Q: The target is the transcriptional regulator Spx from Bacillales: MLKLYIKPGCTSCRKAKKWLEANGIAFVERNIFTKSLTLSEIMEIFRLTDNGTDDVISMRSRVAKNKIADMNQLSLKELYNFIQENPSILKSPIIHDEKRLMVGYNEHQIRRFIPKSVRLLYLHEAQKII

The starting binder is a nanobody, numbered sequentially along its chain: EVQLVESGGGLVQAGESLRLSCAASGSTGRILITGWYRQPPGKQREGVAAILGPDRILYAESVKGRFAISKANAKNTVYLQMNSLRPEDTAVYYCKVVTPTGDYWGQGTQVTVSS

In silico complex, binder last:
Amino acid sequence: MLKLYIKPGCTSCRKAKKWLEANGIAFVERNIFTKSLTLSEIMEIFRLTDNGTDDVISMRSRVAKNKIADMNQLSLKELYNFIQENPSILKSPIIHDEKRLMVGYNEHQIRRFIPKSVRLLYLHEAQKII
Amino acid sequence: EVQLVESGGGLVQAGESLRLSCAASGSTGRILITGWYRQPPGKQREGVAAILGPDRILYAESVKGRFAISKANAKNTVYLQMNSLRPEDTAVYYCKVVTPTGDYWGQGTQVTVSS
């Protein structure tokens, strides 16, 4: 199941949501400010990163800049708790399934989430036109 | 269930333009593909143009640069603007949508281009 983590007022989040809906892709929308992220949710996101915090923490965040040295000294549990208390430091949108993670909106990379059944429909129809 | 109604066909002279409309109604929330097909007299139905997902547009080579497919987001309506029409564009034009559960076709609208 695809999960879409969003922030209020995020233009890239709206673009990602609109794109998923237009391609008939089922997803669970998760506003990170209306309900605190669980440790399970944070762990799942981090499991899918290539470079840990660099992939998902916004260095433009004032909170992240003030805590950079402190974050390098945190245990994983302490880091996840810090993210729970300060969800604004996460980049947005965050989109993932069981295997793949996309952070931010990229109109080429988001196509990785198109189900195979939908890709086959697109291919079959394209063959009728070209 | 999706119902499709085409309109805008007719008789025109070569070089003129027509705009076809296709209004979709019913269970339209999961439309993945919207397209135009045509059946020339005595020939098999052939693809003309399609919109795949939100933004991928395809055209048959014979209509590129002359035809434009578009859709109105809130109206569940797809359009085919046909410019520089030729006698060989004469056909019954059909609107089609593809959903996860099946394909739906309109009844067709006749376009006749006289020389």

A: All structures and binding changes here are computed predictions, with none measured.

Q: After I33R, P54Q and L58T, does the binder bind the target more or less avidly?

A: Far less avidly, the prediction suggests. In the starting design, our reference, the binder's CDR1 residue Ile33 rests against target Tyr122 and Glu125, while CDR2 residues Pro54 and Leu58 meet target Ala22 and Ala126. This candidate cannot be placed reliably. Making three nonpolar contact residues polar or charged may be too costly, but their effects cannot be separated.

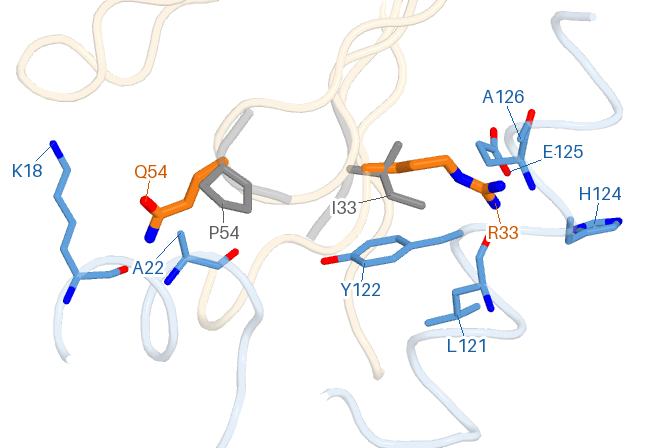
I33R and P54Q overlaid on the reference pose near target Ala22, Tyr122 and Glu125, with old side chains gray, new ones orange and target residues blue. The close-ups each come from a single predicted structure, whose polar contacts are dashed; the discussion ignores those that don't recur across predictions.

Q: If R30Y and L52V were made, would binding suffer?

A: Yes, it is predicted to suffer. In CDR1, Arg30 has no stable contact, whereas Tyr30 reaches target Gly24. In CDR2, Val52 still meets target Tyr122 as Leu52 does. The shorter valine may cover that ring less well, though the contacts alone do not explain the loss.

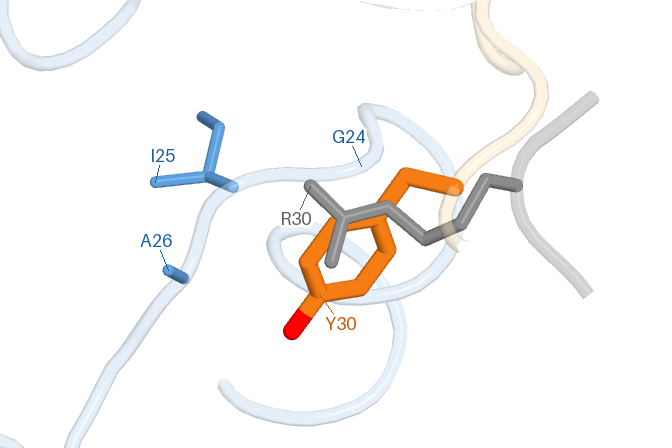
R30Y beside target Gly24, Ile25 and Ala26.

Q: How would you characterise the impact of I31V, I33R and G53A on the bound state?

A: The modelled bound state is greatly destabilised, and its geometry is uncertain. In the reference, binder Ile31 grazes target Ala22, and Gly53 in CDR2 skims Ala22, Asn23 and Tyr122. I33R is shared with the first candidate, which suggests that a long, charged side chain fits poorly there, even with target Glu125 nearby.

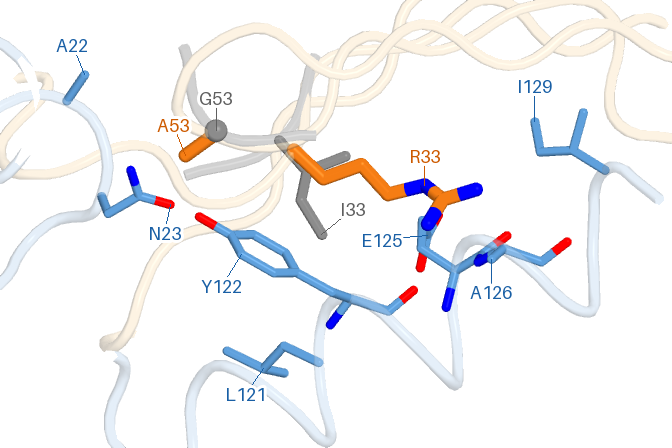
I33R and G53A overlaid on the reference pose near target Ala22, Asn23, Tyr122 and Glu125.

Q: Tell me whether the R30P, A50E and L52S candidate gains or loses affinity.

A: It loses a great deal of predicted affinity, and no dependable arrangement emerges. The binder's Ala50 in CDR2 normally lies against target Ile129, and Leu52 against Tyr122. Glutamate would put a charge beside a hydrocarbon side chain, and serine offers little nonpolar surface. Proline could also distort CDR1.

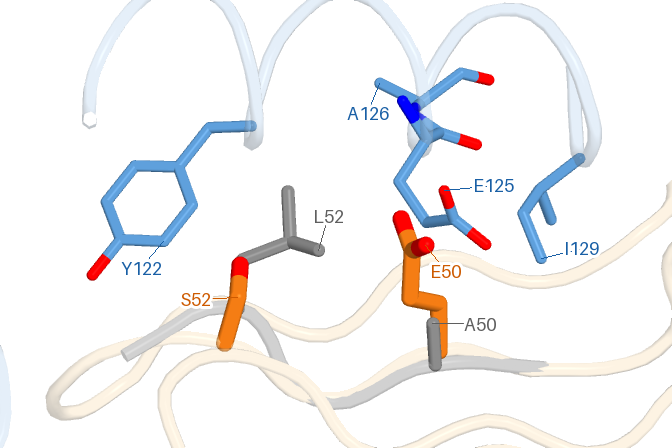
A50E and L52S overlaid on the reference pose near target Tyr122 and Ile129.

Q: With R30Q and G53Y, is binding more or less avid?

A: Much less avid in the prediction, with no trustworthy placement of the binder. Its Arg30 has no lasting contact to lose, so suspicion falls on position 53. Glycine there already sits close to the target, and a tyrosine ring may not fit.

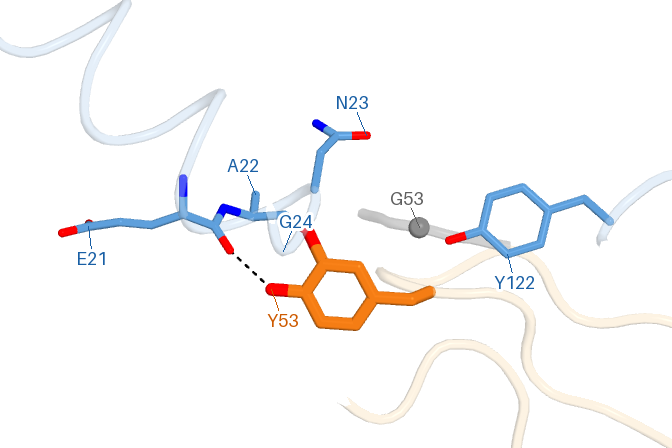
G53Y near target Ala22, Asn23 and Tyr122.

Q: Would binding suffer with L52V and V98H?

A: Yes, predicted binding weakens. In CDR3, Val98 only brushes target Leu121 and Glu125, while His98 presses against both and hydrogen-bonds to Glu125. Binder Val52 keeps its contact with Tyr122, and Leu58 gains one with Ile129. These additions do not account for a loss. Both candidates with L52V fall behind, hinting that leucine fits better.

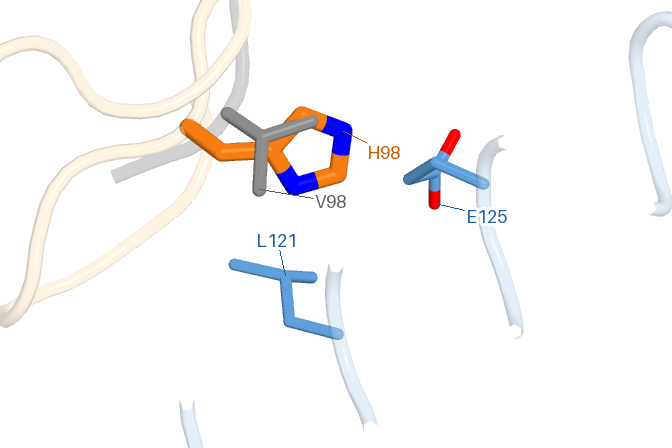
V98H beside target Leu121 and Glu125.

Q: What do R30K, L52R and K96T do to the bound state?

A: They are predicted to destabilise it severely, leaving the binder's position unresolved. R30K conserves a charge away from any steady contact, but L52R puts one against target Tyr122. K96T removes the CDR3 lysine that forms a salt bridge with target Glu125. That loss may outweigh any relief from repulsion by nearby target Lys128.

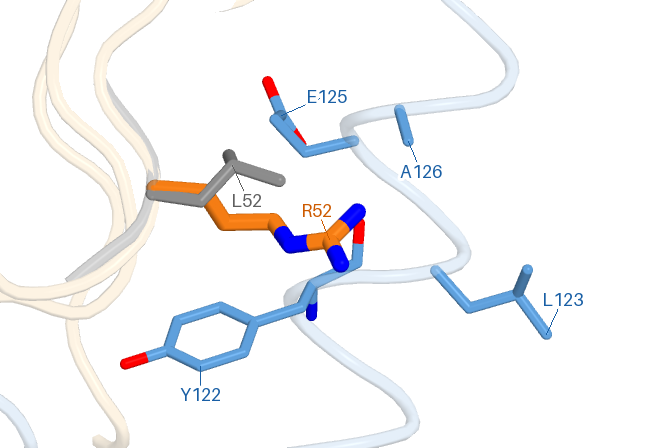
L52R overlaid on the reference pose near target Tyr122, Glu125 and Ala126.

Q: Does the L32M and G53Y candidate gain or lose affinity?

A: It loses predicted affinity. Binder Leu32 in CDR1 sits against target Asn23 in the reference, but the new complex is too uncertain to read contacts from. G53Y again accompanies a loss, consistent with crowding, although methionine may contribute.

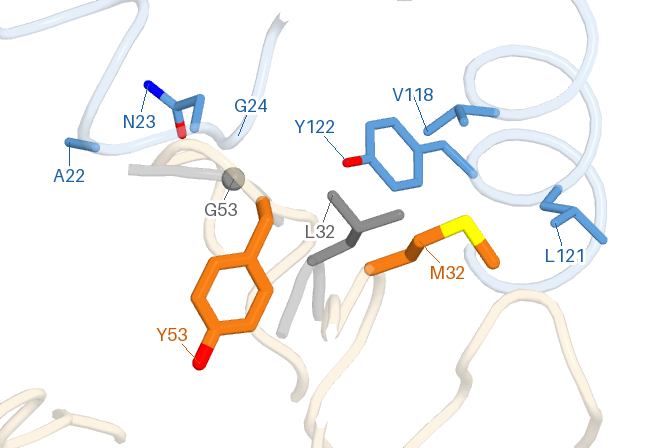
L32M and G53Y near target Ala22, Asn23 and Tyr122.

Q: After P54A and P100R, does the binder hold on more or less avidly?

A: More avidly, according to the prediction. Pro54 touches target Ala22, whereas Ala54 settles against Trp19. In CDR3, Pro100 has no consistent partner, but Arg100 hydrogen-bonds to target Ser117 and the backbone of Gly24. Arginine's reach and hydrogen-bond donors plausibly suit that spot, and replacing the prolines may let both loops adjust. Neither substitution is isolated, and both pass into the new reference.

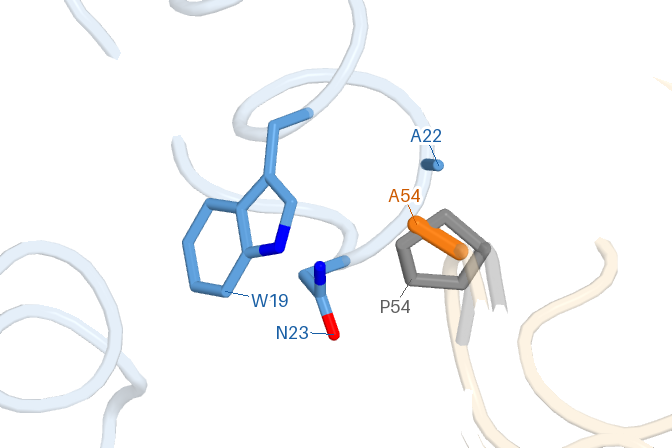
P54A beside target Trp19, Ala22 and Asn23.

Q: If I33A, G53N and V98T were added, would binding suffer?

A: Yes, it is expected to suffer badly. Ala33 loses the isoleucine's hold on target Tyr122 and Glu125. Asn53 leans on Tyr122, and Thr98 only grazes Glu125. Binder Arg30 picks up target Gly24, but Leu32 leaves Asn23 and Ala54 leaves Trp19. Removing bulk at 33 while adding it at 53 may shift both loops.

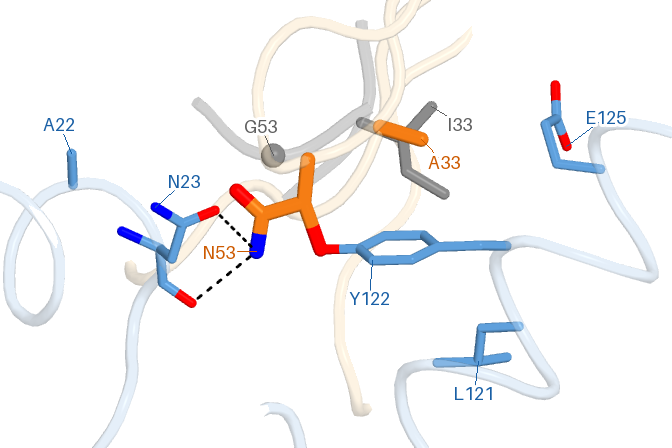
G53N and I33A near target Asn23, Tyr122 and Glu125.

Q: How do L32Y, I33K and R100S affect the bound state?

A: The computed bound state is strongly destabilised, with no credible docking. Tyrosine adds bulk where binder Leu32 meets target Asn23, and lysine again puts a charge in place of Ile33. Serine is probably too short to reproduce Arg100's hydrogen bonds to target Gly24 and Ser117.

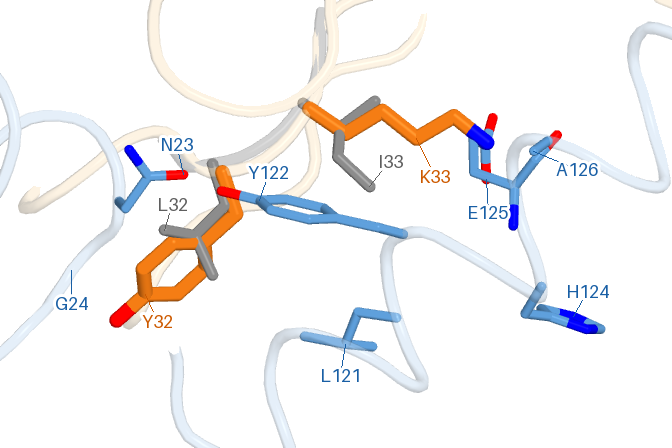
L32Y and I33K overlaid on the reference pose near target Asn23, Tyr122 and Glu125.

Q: Tell me whether affinity rises or falls with L58F and T99R.

A: Predicted affinity falls. Phe58 keeps the leucine's contact with target Ala126 and extends to Ile129. In CDR3, Thr99 lightly touches target Leu121, while Arg99 finds no steady partner. Binder Arg56 also ends up near target Arg111, so repulsion between them might offset the broader nonpolar contact.

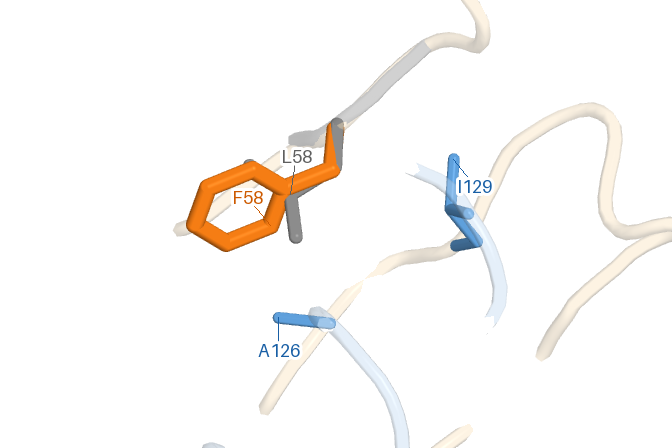
L58F beside target Ala126 and Ile129.

Q: After T34Y, I57P and L58V, is binding more or less avid?

A: Less avid, the model suggests. Binder positions 34 and 57 have no stable target contact before or after. Val58 trades target Ala126 for Ile129, and binder Arg30 now rests on target Glu21 and hydrogen-bonds to its backbone. The contacts leave the loss unexplained, though tyrosine or proline could disturb the binder's own shape.

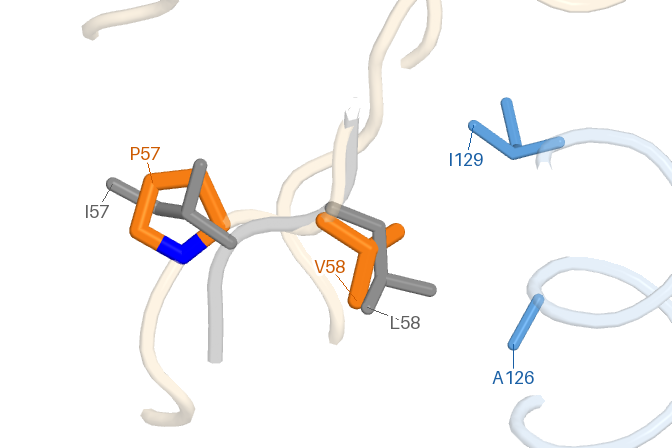
L58V and I57P near target Ala126 and Ile129.

Q: Would L32R and L58P hurt binding?

A: Yes, in the prediction they do. Position 32 moves from target Asn23 to Leu121, and Pro58 touches both Ala126 and Ile129. Binder Arg30 gains target Gly24 and Val98 closes in on Leu121, but Arg100 loses its hydrogen bonds to Gly24 and Ser117. Those bonds may be worth more than the added contacts.

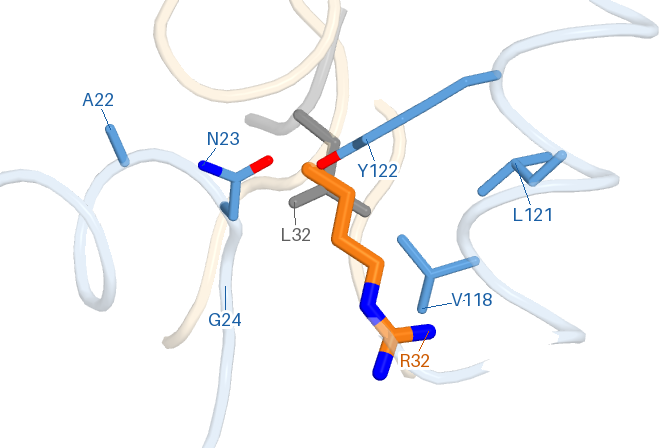
L32R near target Asn23, Leu121 and Tyr122.

Q: How would you characterise the impact of L32I, G102A and D103E on the bound state?

A: It is predicted to be stabilised. Ile32 keeps the leucine's contact with target Asn23 and adds Tyr122, while binder Arg100 gains Val118. In CDR3, position 102 still has no steady contact, and Glu103 just brushes target Lys128, as Asp103 does. Isoleucine's branching may fit the space between Asn23 and Tyr122 better, but the three substitutions share the credit and all are kept.

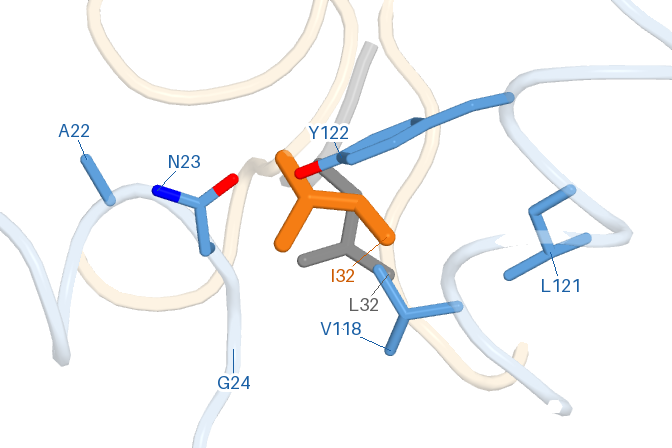
L32I near target Asn23, Val118 and Tyr122.

Q: Which design comes out best overall?

A: That last candidate, combining L32I, P54A, P100R, G102A and D103E. It is predicted to bind far better than the start, with moderate confidence in the modelled interface.

Its sequence is: EVQLVESGGGLVQAGESLRLSCAASGSTGRIIITGWYRQPPGKQREGVAAILGADRILYAESVKGRFAISKANAKNTVYLQMNSLRPEDTAVYYCKVVTRTAEYWGQGTQVTVSS

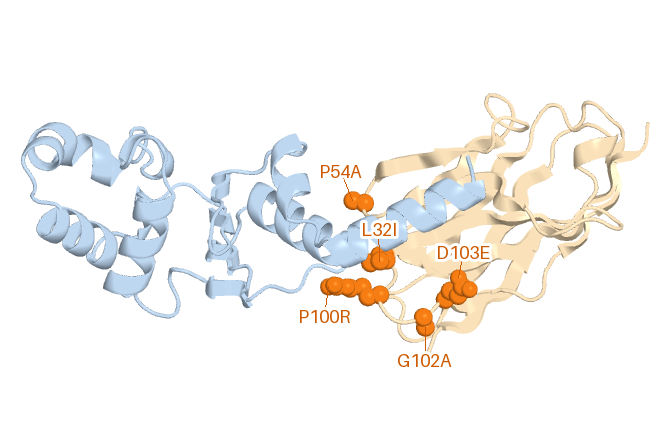
The final complex, with the target pale blue, the binder pale orange and side chains that differ from the start as orange spheres.

Q: What does this target want from a binder?

A: The predictions favor nonpolar side chains along the target helix running from Leu121 to Ile129. Binder Ile32, Ile33 and Leu52 surround Tyr122, while Ala50 meets Ile129 and Leu58 meets Ala126. Small residues suit the CDR2 turn, where Gly53 hydrogen-bonds through its backbone to Tyr122 and Ala54 rests on Trp19.

Polar residues appear useful where they have a partner. Target Glu125 takes a hydrogen bond from framework Tyr37 and a salt bridge from Lys96, and target Arg111 pairs with Asp55. The long Arg100 links target Gly24, Ser117 and Val118.

The predictions argue against charge at binder positions 33, 50 and 52, trimming Ile33 or Leu52, enlarging Gly53, and dislodging Arg100. These are inferences, since every candidate combines substitutions. Extra contacts alone are a poor guide, as several candidates gain them and still lose predicted affinity.